# Shaping a nanobody against a UPF0033 domain

The target is a UPF0033 domain-containing protein from Pseudomonadota: MADLTIDAKGTNCPIPILKAKKAITTLPKGAVLEILATDPGALPDFQAFCRSTGNTLLEHEETAGTYRFLIKHTSA

The starting binder is a 116-residue nanobody: QLQLVESGGGLVQAGGSLRLSCTASGSTDAMGWFRQGPGKEREFVAYIAERYDFIYYADSVKGRFTISRDNAKNTLYLQMNSLKSEDTAVYYCAALESYDSNDLVWGKGTRVTVSS

In silico complex, binder last:
């Protein structure tokens, strides 16, 4: 279950990543952020985001052009 | 009204270098560069968040371009090295005034032409 959901559908790179960066910093460590996006590059972008920031991509899925990411706040 | 003014564009030979600047008239949460080549849609180049904890590059420019910001001058830079003909474009400075915004503020653009 996500502690916060951010709707970034209809926006393109880099806006979904920037919204995720801001949102994760507002959550306590261990909390889960959900991001919704429609940019086809979203999966590799969020994989890179999690690797570079130290957050954990718990799961991702795509349904009908909408990508859903669950990211756990594990950054230092 | 936030205003962005780009400079530094010009004609450069392939393999050369060029440095673009963008001065913002007010505070921003993030700034970056986009470009639009002839007959193409505008594409993302690079972005930097206010705290410099997060810098993000398009794959096509990674390792060749470096984004940076001088907070004292409220100025964004793009150092472009190893330029290729496909880098020919109008380069636009863009800023996100607030992370809550869904839209970018755009500059007027500066033209970069890379000759072979």

The site on the target is mostly helical. It offers hydrophobic side chains (Ile15, Ile17, Leu18, Phe49), a run of lysines (Lys19, Lys21, Lys22) and the acidic Asp45, along with loop residues Thr11, Cys13 and Pro14. Numbering is sequential along each chain and follows no antibody scheme.

All structures and outcomes here are computed, and none has been tested in the lab. Each design is built from, and compared with, the best so far, called the reference.

## The framework and binding loops

Problem: The starting nanobody cannot be placed reliably on the target, so its contacts are unknown. What do Y56F and L104F do?

Solution: The pair is predicted to be neutral. The placement stays uncertain, and the start remains the reference.

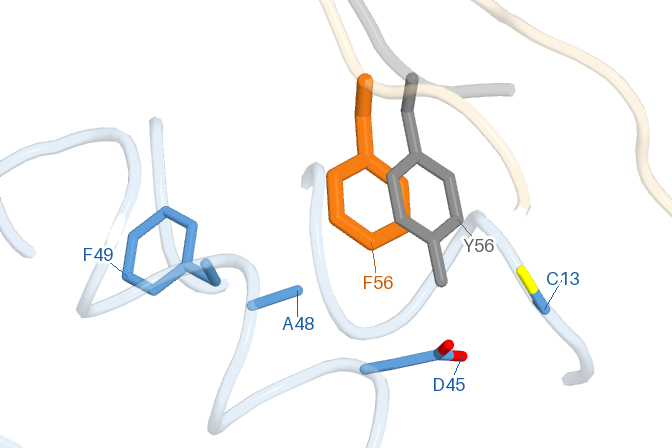
Y56F near target Cys13, Asp45 and Phe49, with the old side chain gray, the new one orange and target residues blue. Throughout, dashed lines are the polar contacts of just the one model drawn; the discussion ignores those that don't recur across predictions.

Problem: Binder Tyr47 and Asp100 likewise have no known partners. What follows from Y47M and D100Q?

Solution: Predicted affinity increases, and this becomes the reference. A defined pose appears, with Met47 against target Pro14 and Leu18 and Gln100 grazing target Lys19. Flexible methionine may suit that hydrophobic patch, though either mutation could be responsible.

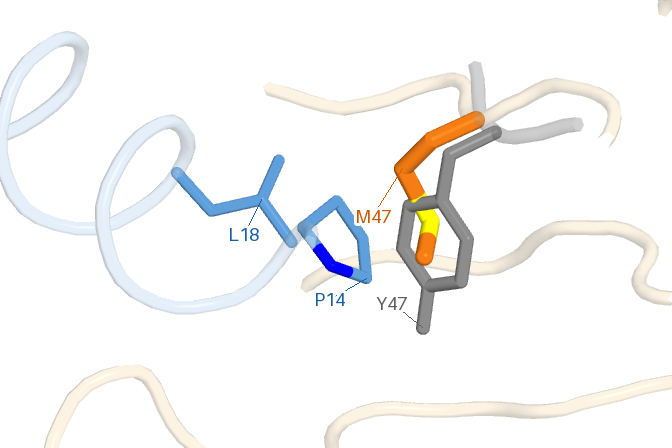
Y47M beside target Pro14 and Leu18.

Problem: Binder Asn102 rests on target Thr11, and Leu104 on target Ile15. How do N102T and L104I fare?

Solution: Computed binding goes down, and the pose becomes uncertain. Both new side chains branch close to the backbone, which may fit this loop poorly.

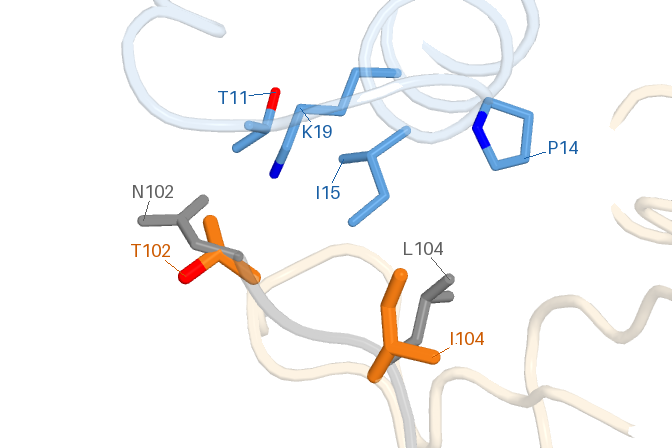
N102T and L104I near target Thr11, Ile15 and Lys19.

Problem: Binder Ala30 and Tyr99 both touch target Leu18. Tyr99 also meets target Lys22 and forms a backbone hydrogen bond with target Lys19. What about A30I with Y99V?

Solution: The result is a large predicted loss, with no dependable pose. Isoleucine may crowd Leu18, or valine may cover too little of the surface that the ring occupies.

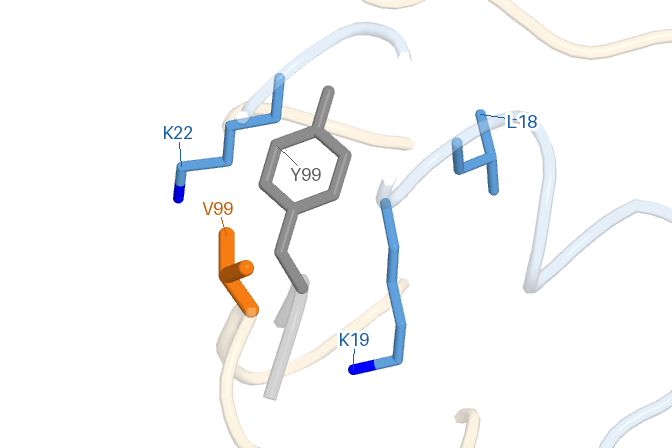
Y99V with target Leu18, Lys19 and Lys22.

## Around target Lys21 and Asp45

Problem: Binder Tyr52 has no stable contact, while Tyr56 hydrogen-bonds to target Asp45. What happens with Y52D and Y56K?

Solution: Computed binding goes up, and both mutations carry forward. Lys56 forms a salt bridge with Asp45, while Asp52 has no steady partner. Elsewhere, binder Asp53 pairs with target Lys21, Asn102 hydrogen-bonds to target Lys19, and Phe54 leaves target Leu18. Better charge matching is a plausible cause.

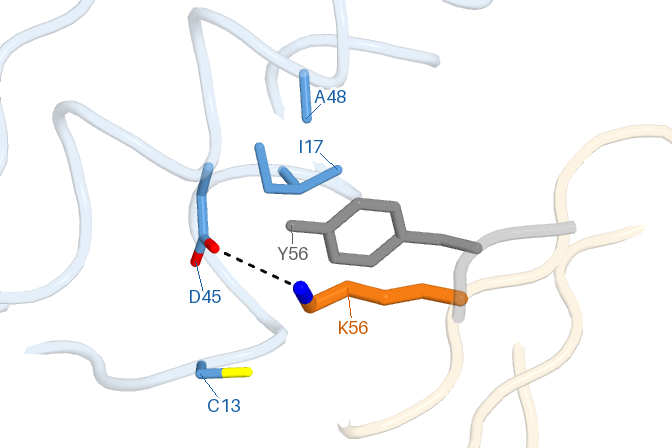
Y56K near target Cys13, Ile17 and Asp45.

Problem: Binder Met47 covers target Pro14 and Leu18, and Asp53 pairs with target Lys21. What do M47G and D53R do?

Solution: Predicted affinity decreases sharply, and no clear pose remains. Glycine removes the packing side chain and arginine puts a positive charge near a lysine, so either could be at fault.

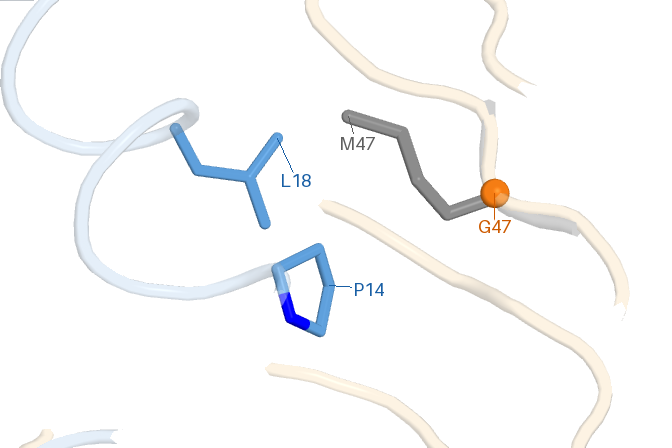
M47G beside target Pro14 and Leu18.

Problem: Binder Lys56 bridges to target Asp45, and Asp103 only brushes target Ile15. How does K56Y with D103E compare?

Solution: This design is expected to reduce affinity. Tyr56 hydrogen-bonds to the backbone of Asp45 and lies against target Ala48, but the salt bridges at binder positions 56 and 53 are gone. Glu103 still only brushes Ile15, so the lost charge pairs are the likelier explanation.

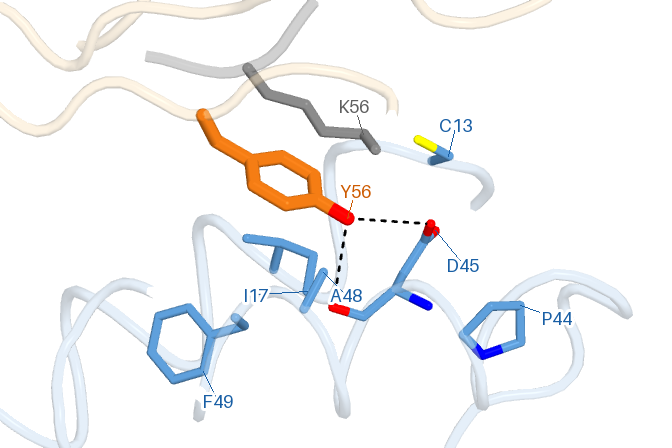
K56Y near target Asp45, Ala48 and Phe49.

## The third binding loop

Problem: Binder Asn102 touches target Thr11 and hydrogen-bonds to target Lys19. What does N102S do alone?

Solution: It is predicted to be deleterious. Ser102 just skims target Thr11 and Ile15 and lacks the hydrogen bond, probably because it is too short. The salt bridge to target Lys21 also passes from binder Asp53 to Asp52.

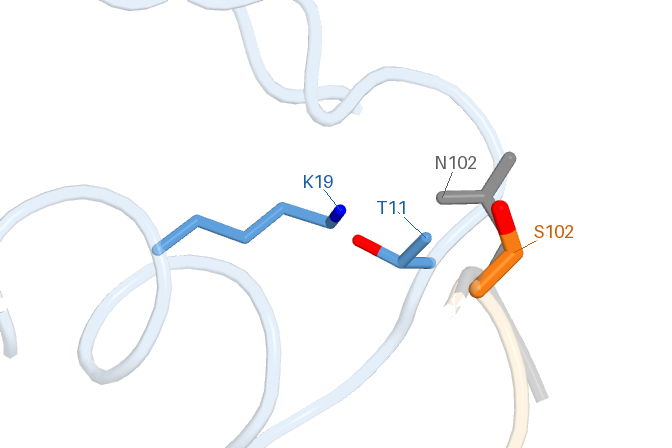
N102S with target Thr11 and Lys19.

Problem: Binder Gln100 grazes target Lys19, and Leu104 sits on target Ile15. What comes of Q100S and L104Y?

Solution: Predicted affinity decreases. Ser100 makes a backbone hydrogen bond with Lys19, and Tyr104 keeps Ile15 while bonding to the backbone of target Cys13. Other packing appears too, though binder Phe34 loses target Pro14. These contacts do not readily explain the decline.

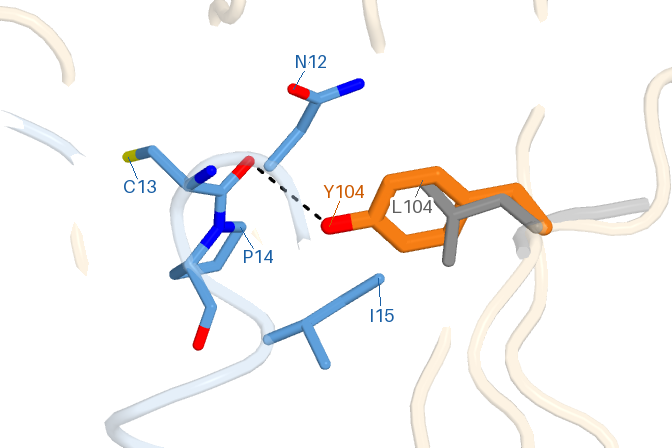
L104Y beside target Cys13, Pro14 and Ile15.

## The second binding loop

Problem: Binder Phe54 nestles among target Ile17, Lys21, Phe49 and Thr53. What is the effect of F54Q?

Solution: Computed binding falls steeply, and the nanobody can no longer be placed with confidence. A polar amide is probably a poor substitute for a ring on this largely nonpolar surface.

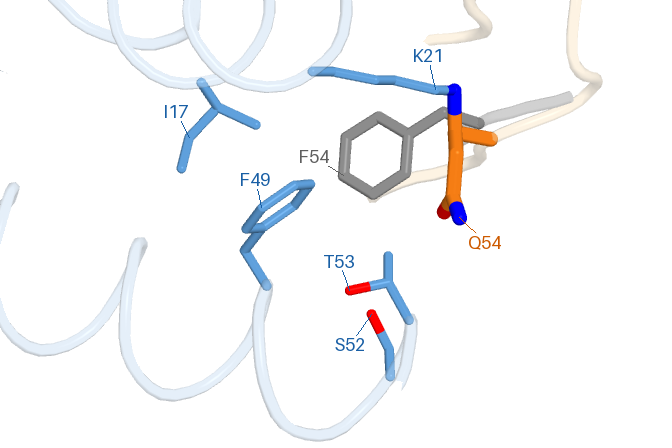
F54Q among target Ile17, Lys21, Phe49 and Thr53.

Problem: Binder Arg51 makes no lasting contact with the target. What does R51I change?

Solution: It brings a large predicted gain and joins the reference. Ile51 lies against target Lys21, Lys22 and Thr25. Binder Asp52 takes over the Lys21 salt bridge from Asp53, and Gln100 gains a backbone hydrogen bond with target Lys19. Lysine has a hydrocarbon stem beneath its charged tip, so isoleucine likely adds packing while removing repulsion.

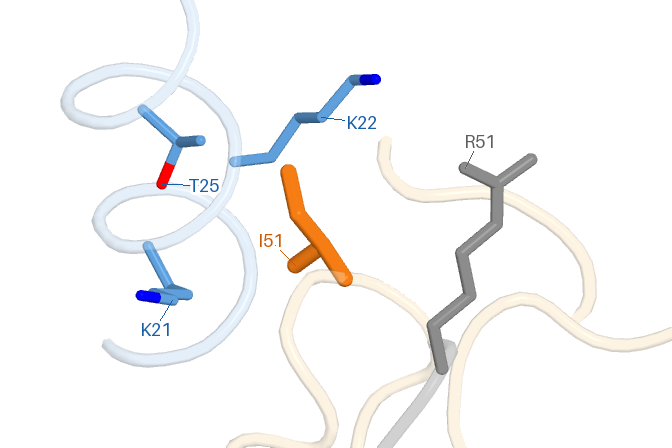
R51I with target Lys21, Lys22 and Thr25.

## Target Leu18 and its surroundings

Problem: Binder Ala30 rests on target Leu18. How does A30E fare?

Solution: It is expected to reduce affinity greatly. Glu30 keeps Leu18 and forms salt bridges with target Lys21 and Lys22, but the pose shifts, and binder Ile51 loses target Lys21 and Thr25. Making room for glutamate seems to cost more than its charge pairs return.

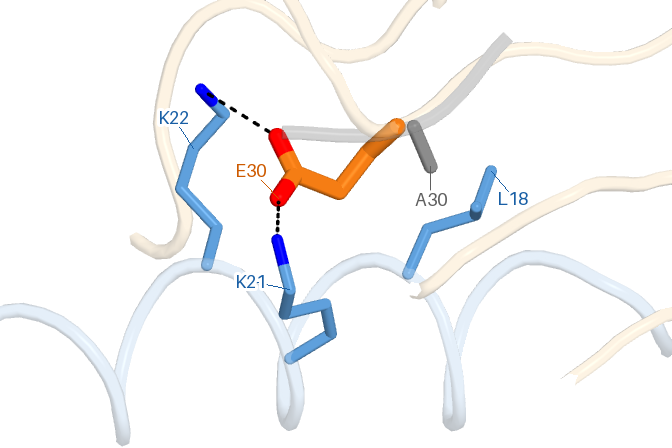
A30E with target Leu18, Lys21 and Lys22.

Problem: Binder Met47 contacts target Pro14 and Leu18, and Lys56 pairs with target Asp45. What if M47Y and K56Y restore the original tyrosines?

Solution: Predicted affinity drops substantially. Tyr47 touches the same partners, Tyr56 trades the salt bridge for a hydrogen bond and packing, and Gln100 loses its bond to target Lys19. Both designs containing K56Y point to the value of the charge, though neither isolates it.

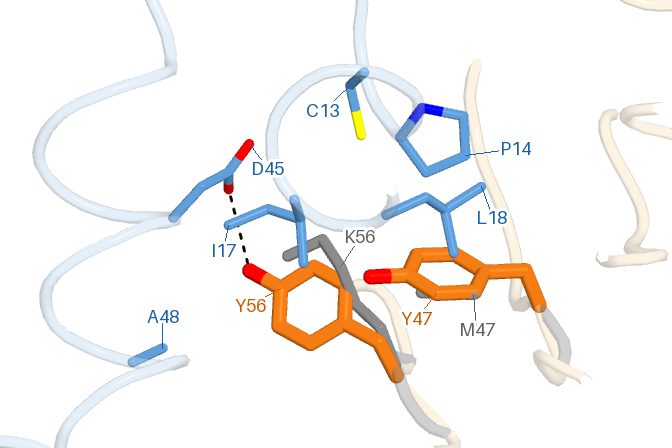
M47Y and K56Y near target Pro14, Leu18 and Asp45.

Problem: Binder Ile51 meets target Lys21, Lys22 and Thr25, while Phe54 meets target Ile17, Lys21, Phe49 and Thr53. What do I51L and F54L do?

Solution: Together they give a large predicted loss. Leu51 has no stable contact, Leu54 misses Thr53, and Gln100 again loses its backbone bond. Both positions stay hydrophobic, which suggests that shape matters too.

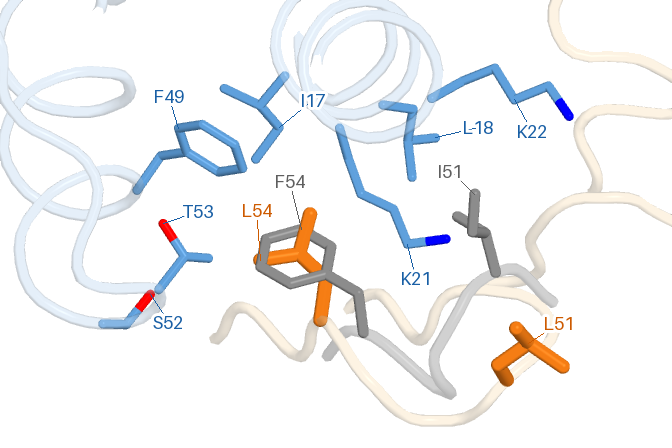
I51L and F54L near target Lys21, Thr25, Phe49 and Thr53.

Problem: Binder Tyr99 lies across target Leu18 and Lys22, with a backbone hydrogen bond to target Lys19. What follows from Y99E?

Solution: The mutation is predicted to be strongly deleterious, leaving the pose unresolved. Even near lysines, a negative charge apparently cannot replace the ring's broad packing surface.

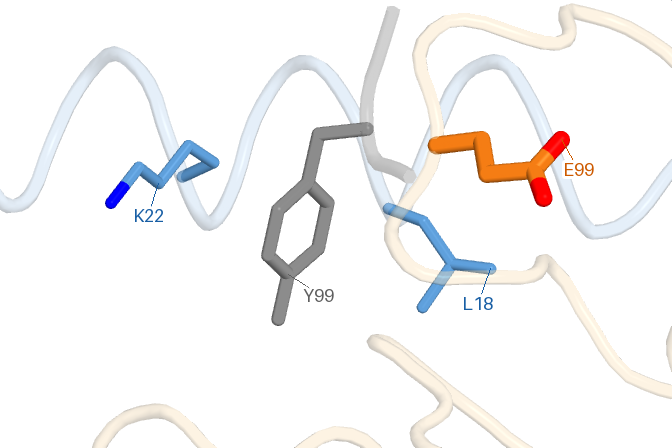
Y99E beside target Leu18 and Lys22.

Problem: Binder Ala30, whose side chain is a single methyl group, contacts target Leu18. What does A30G do?

Solution: Computed binding goes down sharply. Gly30 hardly reaches Leu18, and binder Tyr99 loses it too. Binder Phe54 leaves target Lys21 and Gln100 loses its backbone bond, although binder Asp29 gains a salt bridge with target Lys22. The methyl may both fill space and steady the loop.

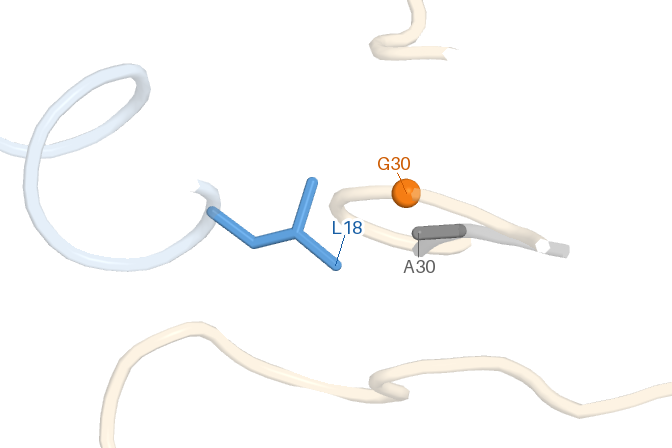
A30G next to target Leu18.

## The whole interface

The best design carries Y47M, R51I, Y52D, Y56K and D100Q, with a confidently modelled interface and a large predicted gain over the start.

Its sequence is: QLQLVESGGGLVQAGGSLRLSCTASGSTDAMGWFRQGPGKEREFVAMIAEIDDFIKYADSVKGRFTISRDNAKNTLYLQMNSLKSEDTAVYYCAALESYQSNDLVWGKGTRVTVSS

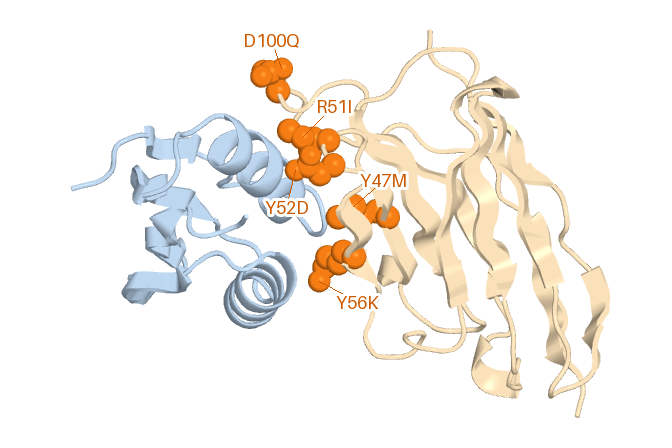
The final complex, with the target pale blue, the binder pale orange and side chains that differ from the start as orange spheres.

The predictions favor closely fitted packing around target Leu18, supplied by a small alanine at binder position 30, an aromatic tyrosine at 99 and, less certainly, methionine at 47. They also favor isoleucine at 51 against target Lys21, Lys22 and Thr25, and phenylalanine at 54 against target Ile17 and Phe49. Binder Phe34 and Phe44 cover target Pro14, while binder Leu96 and Leu104 cover target Ile15.

Around this core, the preferred model pairs binder Lys56 with target Asp45 and binder Asp52 with target Lys21. Target Lys19 takes a hydrogen bond from binder Asn102 and backbone hydrogen bonds involving binder positions 99 to 101.

The predictions argue against arginine near the target's lysines, polar replacements for the rings at 54 and 99, a shorter side chain at 102, and either growing or shrinking Ala30. An added salt bridge or hydrogen bond is not expected to help when it disturbs the surrounding packing.